Designing a minibinder against riboflavin synthase

How can a small helical protein grip a surface that mixes greasy side chains, charges and exposed backbone? This site on riboflavin synthase from Bacteroidota has a largely hydrophobic helix flanked by loops and a short strand. Covering nonpolar groups generally helps binding, but polar groups that lose their water need new partners.

Target sequence: MFTGIVEEVAQVLEVRVSGSNKDLIIRAKMTPELGVDQSVAHNGVCLTVVELLGDAYRVTAVEETLQRSNLGALKTGDLVNVERCLRVGDRLDGHMVQGHVDTVVACTQLEERNGSWLFTFALPEQEKMLVEKGSICLNGISLTIAAIDPHGFTVAVIPYTHAHTTFSTLVVGENVNVEYDVVGKYVARMLGDRAVR

Starting binder, 85 residues: SNPEDRRVRDPQDAYDLLRDAHQQFMRLLEEAPLTQADRDRLIARYEELMSEIVDEAAAEVPTKGELRAALRRMMRELREEAAAM

All structures and binding effects here are computed, not measured, and may be mistaken. Each step makes substitutions in the running best, initially the starting binder, and they carry forward only if the calculation favors them.

Problem 1. Binder Leu18, in helix 1, rests on target Tyr186 and Val187, while Ile43, in helix 2, meets target Met1. What does Leu18→Ile + Ile43→Met do?

Solution. Predicted affinity is about the same, so neither is kept. Ile18 trades target Val187 for Val183 while holding Tyr186, and Met43 only grazes Met1. These hydrophobic replacements appear tolerable.

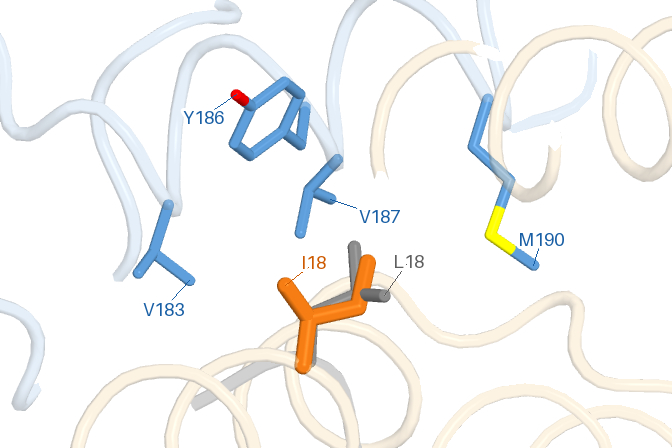
Leu18→Ile near target Val183, Tyr186, Val187 and Met190, with the old side chain gray, the new one orange and target residues blue. Each close-up shows one of several predicted models, with close polar atoms joined by dashes; some don't hold up in repeat predictions, and the text doesn't count them.

Problem 2. Binder Arg9, in a loop, brushes target Leu191, and Lys64, in helix 3, has no lasting target contact. How does Arg9→Glu + Lys64→Arg fare?

Solution. The calculation has no real preference, and the running best stands. Glu9 skims target Leu191 and Arg194, and Arg64 finds no partner. Reversing the charge at position 9 seems to matter little with contact this light.

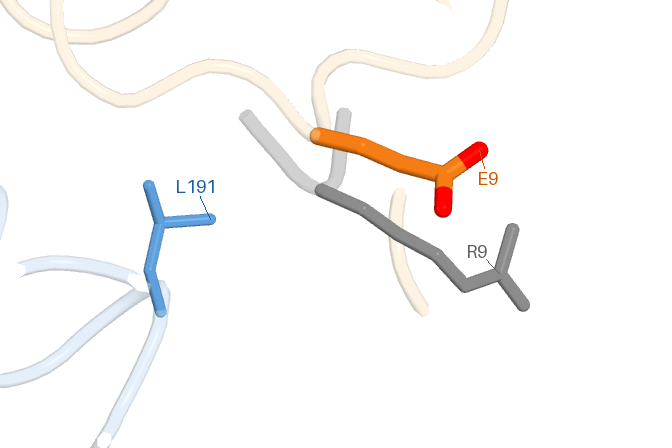
Arg9→Glu beside target Leu191.

Problem 3. Binder Glu31, in helix 1, has no steady target partner. Arg39, in helix 2, lightly touches target Arg87, Val88, Gly89 and Leu92. What follows from Glu31→Asn + Arg39→Met?

Solution. The pair is strongly disfavored and is dropped. The variant cannot be placed reliably on the target, and the sparse original contacts do not explain why.

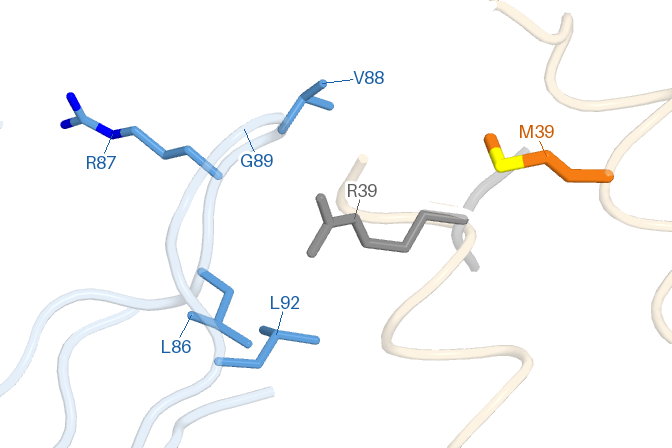
Arg39→Met, overlaid on the earlier pose, near target Leu86, Arg87, Val88, Gly89 and Leu92.

Problem 4. Binder Arg19, in helix 1, hydrogen-bonds to the backbone of target Lys133. Glu47, in helix 2, grazes target Gln98 and Tyr186. What does Arg19→Tyr + Glu47→Gln change?

Solution. Predicted affinity hardly moves, and neither is adopted. Tyr19 just reaches target Val183, and Gln47 keeps the same light contacts. Binder Tyr15 loses its contact with target Gly134 and its hydrogen bonds to Ser135 and Asp181. A new bond from binder Arg39 to the target Arg87 backbone may compensate.

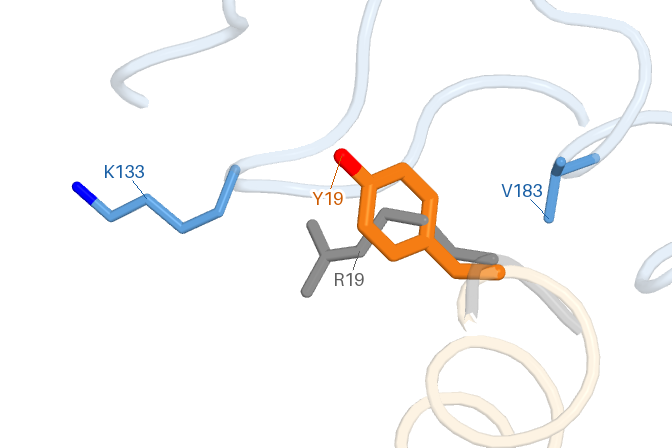
Arg19→Tyr with target Lys133 and Val183.

Problem 5. Binder loop residue Val8 lies against target Met190, and Glu47 brushes target Gln98 and Tyr186. What about Val8→Met + Glu47→Ile?

Solution. Predicted affinity is far lower, so both are discarded. Met8 only skims target Met190 and Leu191, and Ile47 has no stable contact. Despite some gains elsewhere, binder Ala14 leaves target Met190, and binder Arg19 and Ser51 lose their hydrogen bonds. Either substitution may have shifted how the helices sit.

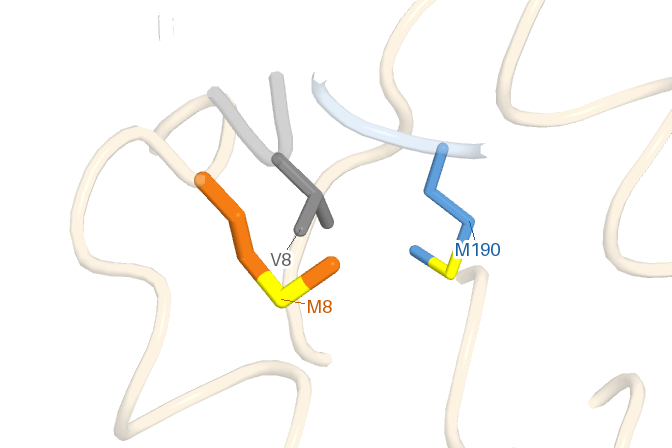
Val8→Met beside target Met190.

Problem 6. Binder Arg9 grazes target Leu191, and Ala58, in helix 2, sits against target Met190. How does Arg9→Val + Ala58→Asn compare?

Solution. It comes out about level in the calculation and is not kept. Val9 makes only glancing contacts. Asn58 retains Met190 and hydrogen-bonds with target Arg194 and the backbone of Arg189 and Met190. Binder Arg19 and Ile43 lose their contacts, perhaps cancelling the gain.

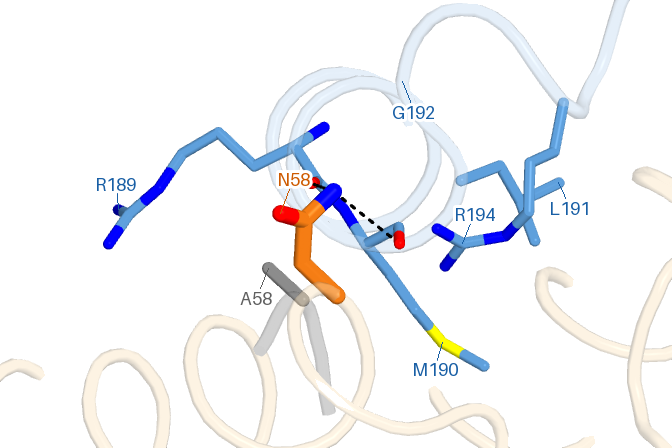
Ala58→Asn with target Arg189, Met190, Leu191, Gly192 and Arg194.

Problem 7. Binder Tyr15, in helix 1, nestles among target Val131, Gly134, Val183, Gly184 and Val187, hydrogen-bonding to Asp181 and the Ser135 backbone. Binder loop residue Leu34 brushes target Val88. What does Tyr15→Phe + Leu34→Gln do?

Solution. The calculation heavily disfavors it, and it is set aside. No trustworthy bound arrangement emerges. Losing the tyrosine hydroxyl may contribute, but those hydrogen bonds vanished without penalty in step 4, and Gln34 could also be responsible.

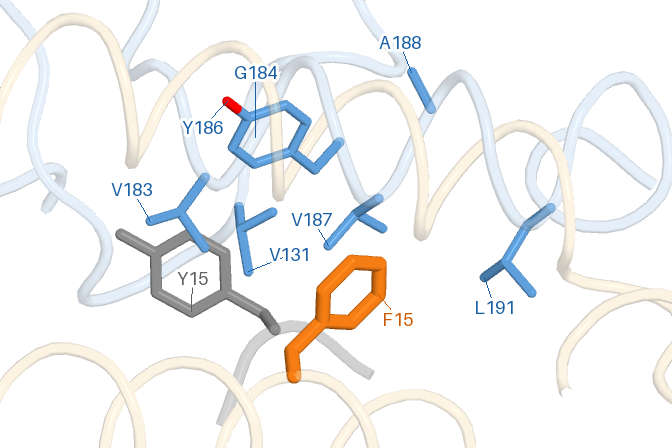
Tyr15→Phe, overlaid on the earlier pose, among target residues including Val131, Val183, Gly184 and Val187.

Problem 8. Binder Arg9 has only its light touch on target Leu191, and binder Lys64 has no steady contact. What comes of Arg9→Tyr + Lys64→Arg?

Solution. Predicted affinity is higher, and this becomes the running best. Tyr9 lies against target Arg194 and Val196 and forms a backbone-to-backbone hydrogen bond with Val196. Binder Tyr15 and Met26 gain contacts, while Arg19 and Ile43 lose theirs. The variant differs from that of step 2 only at position 9, which points to the tyrosine, whose broad ring probably supports the target's tail.

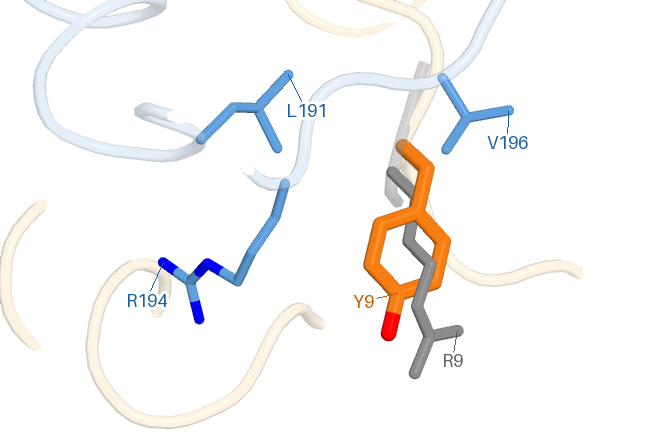
Arg9→Tyr with target Leu191, Arg194 and Val196.

Problem 9. Binder Val8 and Ala57, the latter in helix 2, both press against target Met190. How does Val8→Phe + Ala57→Met fare?

Solution. It is disfavored by the calculation and not retained. Both larger side chains still meet Met190, and some contacts form elsewhere, but binder Ala14 loses Met190 and binder Gln12 loses a hydrogen bond to the target Glu132 backbone. Crowding around the methionine is a plausible cause.

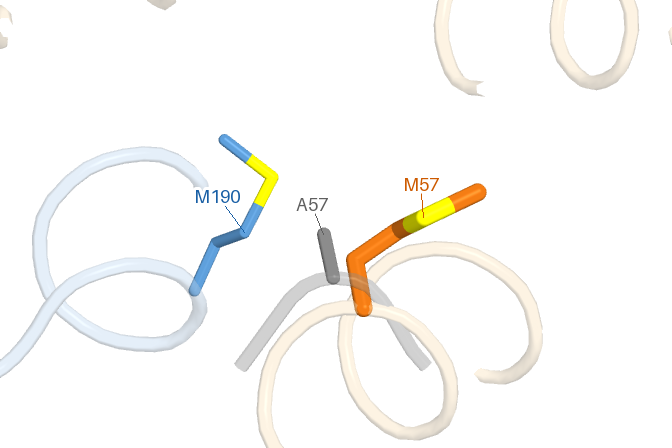
Ala57→Met beside target Met190.

Problem 10. Binder Tyr15 spans the target's helix and strand, bonding to Ser135 and Asp181. Binder Asp55, in helix 2, forms a salt bridge with target Arg189. What does Tyr15→Lys + Asp55→Glu do?

Solution. Predicted affinity is much lower, and the running best stands. Glu55 preserves the salt bridge, but Lys15 retains only target Val131, and binder Tyr9 lets go of target Val196. The likelier cause is that a flexible, charged chain cannot replace the ring in this mostly nonpolar niche.

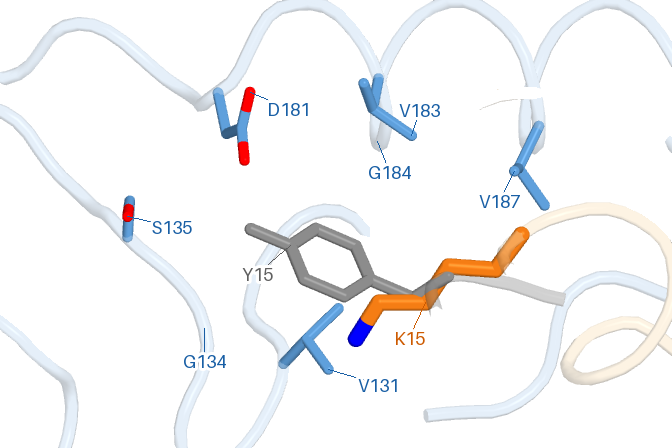
Tyr15→Lys among target Val131, Gly134, Ser135, Asp181, Val183, Gly184 and Val187.

Problem 11. Binder His22, in helix 1, contacts target Met96 and Val183, while binder Glu31 has no regular partner. What follows from His22→Asn + Glu31→Asp?

Solution. The calculation favors the pair, and both join the running best. Asn22 keeps only Val183, and Asp31 stays unengaged. Binder Phe25 now meets target Met96, Met26 trades target His95 for Met1, and Arg19 regains its bond to target Lys133. A smaller residue at 22 may let its neighbors settle, though the two substitutions cannot be separated.

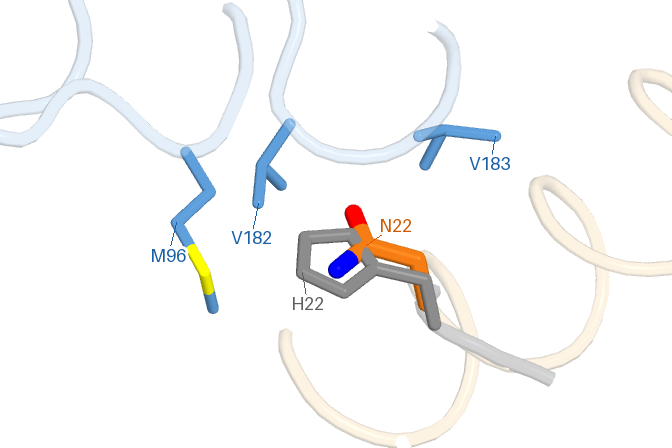
His22→Asn with target Met96, Val182 and Val183.

Problem 12. Binder Arg39 now rests on target Leu86 and bonds to the Arg87 backbone. Binder loop residue Val61 skims target Met190, Leu191 and Arg194. What about Arg39→Met + Val61→Leu?

Solution. Predicted affinity is essentially unchanged, so neither is kept. Met39 lies along target Leu86, Arg87 and Val88, and Leu61 firms up the valine's contacts, possibly offsetting the lost hydrogen bond. Tolerance of Met39 here suggests that step 3 reflected Asn31 or the different surrounding sequence.

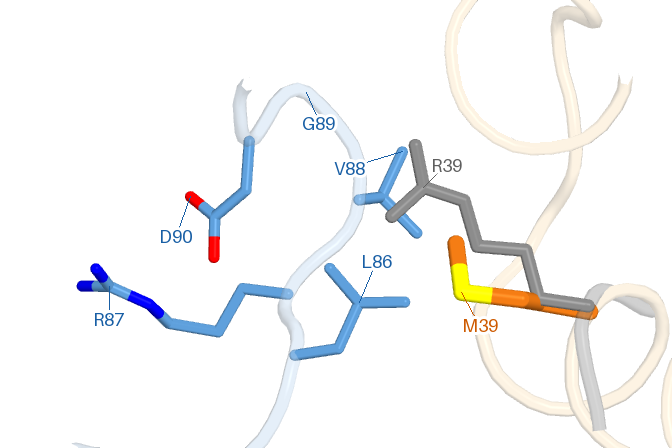
Arg39→Met along target Leu86, Arg87, Val88, Gly89 and Asp90.

Problem 13. Binder Asn22 touches target Val183, and Leu67, in helix 3, leans on target Met190. How does Asn22→Leu + Leu67→Val compare?

Solution. Predicted affinity is lower, and both are dropped. Leu22 reaches target Met96 as well as Val183, but Val67 scarcely reaches Met190. Among other shifts, binder Tyr9 loses target Arg194, and binder Arg19 loses its hydrogen bond. Renewed bulk at 22, shorter reach at 67, or both could account for this.

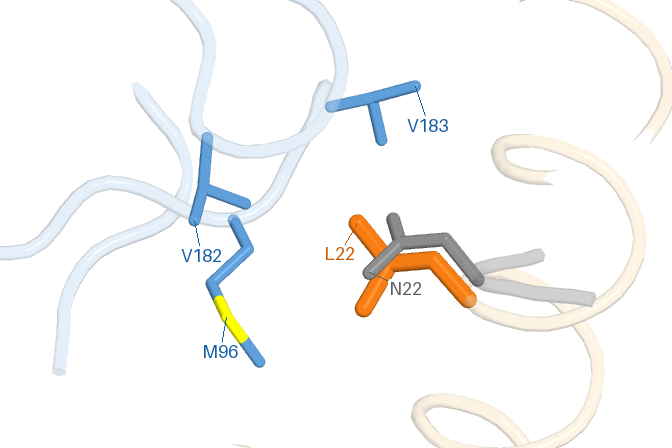
Asn22→Leu with target Met96, Val182 and Val183.

Problem 14. Binder Arg19 bonds to the target Lys133 backbone, and Leu34 grazes target Val88. What does Arg19→Asn + Leu34→Pro change?

Solution. The calculation finds little difference, leaving the running best in place. Asn19 only brushes target Val183, and Pro34 still grazes Val88. New hydrogen bonds from binder Arg27 and Glu30 to the target Leu92 backbone may make up for the lost one.

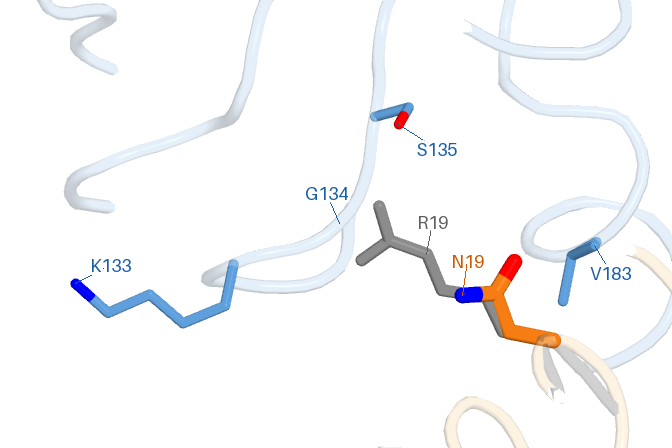
Arg19→Asn near target Lys133, Gly134, Ser135 and Val183.

Problem 15. Binder Leu34 skims target Val88, and Tyr46, in helix 2, rests against target Met96. What comes of Leu34→Glu + Tyr46→Lys?

Solution. Predicted affinity stays about level, and neither carries forward. Glu34 remains marginal, while Lys46 exchanges the Met96 contact for a hydrogen bond to target Tyr186. Both positions seem able to accommodate charge.

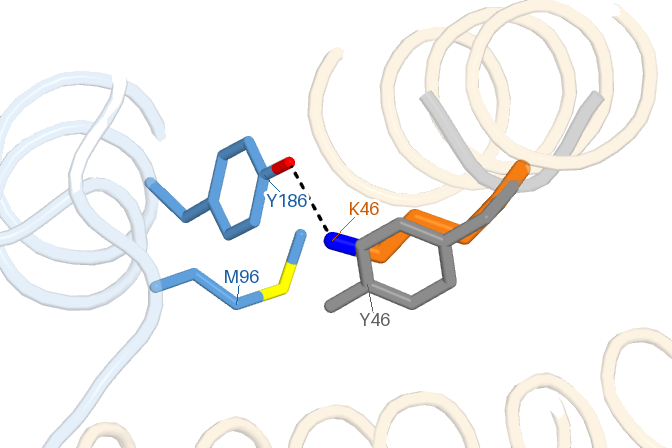
Tyr46→Lys with target Met96 and Tyr186.

Problem 16. In binder helix 1, Leu18 covers target Tyr186 and Val187, and Phe25 meets target Met96. How does Leu18→Glu + Phe25→Lys fare?

Solution. It is strongly disfavored by the calculation and discarded. Lys25 still contacts Met96, but Glu18 merely grazes the target helix, and binder Tyr9 loses target Val196. Stripping water from charges beside nonpolar surface is probably costly, although either substitution could dominate.

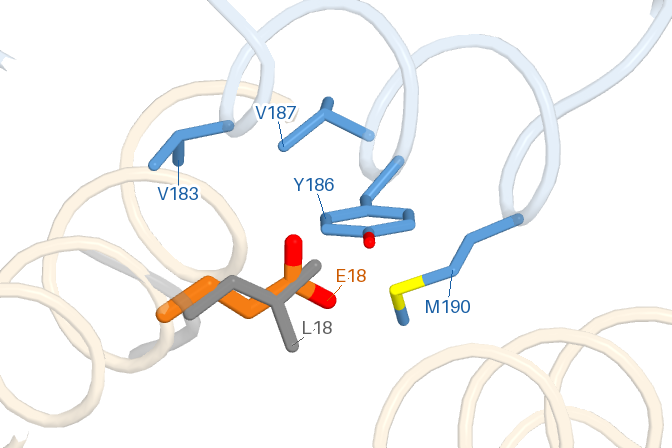
Leu18→Glu facing target Val183, Tyr186, Val187 and Met190.

Problem 17. With binder Leu18 on target Tyr186 and Val187, and binder Tyr46 on target Met96, what does Leu18→Met + Tyr46→Glu do?

Solution. Predicted affinity is similar, so the running best stays. Met18 lightly touches target Val183, Tyr186, Val187 and Met190, and Glu46 brushes Tyr186. Glu18 made equally light contacts, so step 16 probably reflected charge or the loss of Phe25 more than looseness at 18.

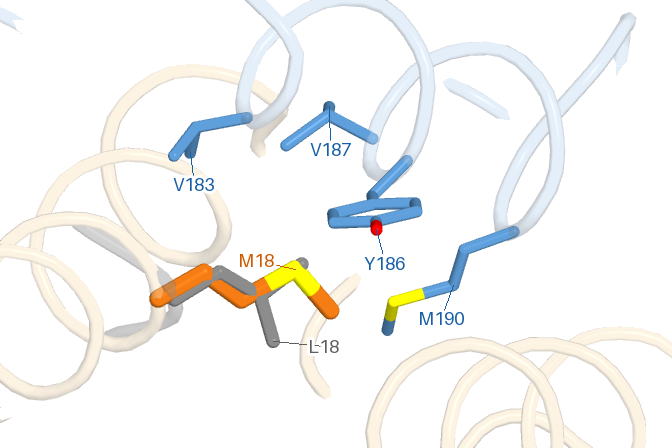
Leu18→Met facing target Val183, Tyr186, Val187 and Met190.

The overall best carries Arg9→Tyr + His22→Asn + Glu31→Asp + Lys64→Arg. The calculation favors it far above the start and models its interface with confidence.

Final binder: SNPEDRRVYDPQDAYDLLRDANQQFMRLLEDAPLTQADRDRLIARYEELMSEIVDEAAAEVPTRGELRAALRRMMRELREEAAAM

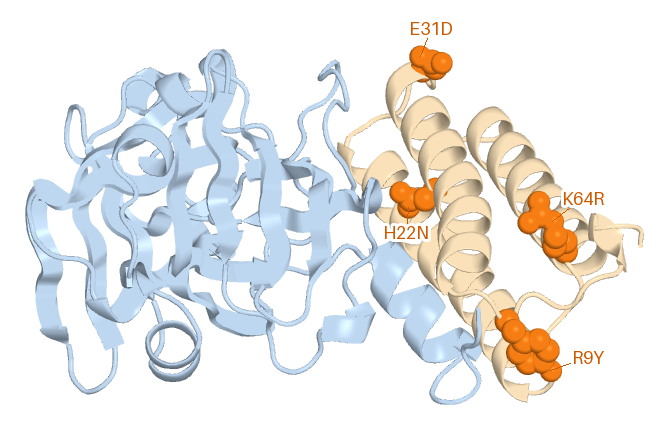
The final complex, with the target pale blue, the binder pale orange and side chains that differ from the start as orange spheres.

The predictions favor a binder that covers the target helix with closely fitted, mostly nonpolar side chains. Binder Tyr15 bridges that helix and the neighboring strand, and both variants replacing it are strongly disfavored. Position 18 suits leucine, isoleucine or methionine. Binder Val8, Ala14, Val54, Ala57, Ala58, Pro62 and Leu67 surround target Met190, while Ser51 and Asp55 supply polar partners for target Arg189.

At the edges, the predictions favor tyrosine at binder position 9 against target Arg194 and Val196. They also favor a small polar asparagine at 22, introduced together with Asp31, with binder Phe25 and Met26 covering target Met96. Binder positions 19 and 46 tolerate variety, and extra contacts alone do not ensure higher predicted affinity.

The changes to avoid, each seen only in paired substitutions, are replacing Tyr15, adding charge at 18 and 25, enlarging 8 and 57, and combining leucine at 22 with a shorter side chain at 67. Even a position without steady contacts, such as 31, should not be assumed free to vary.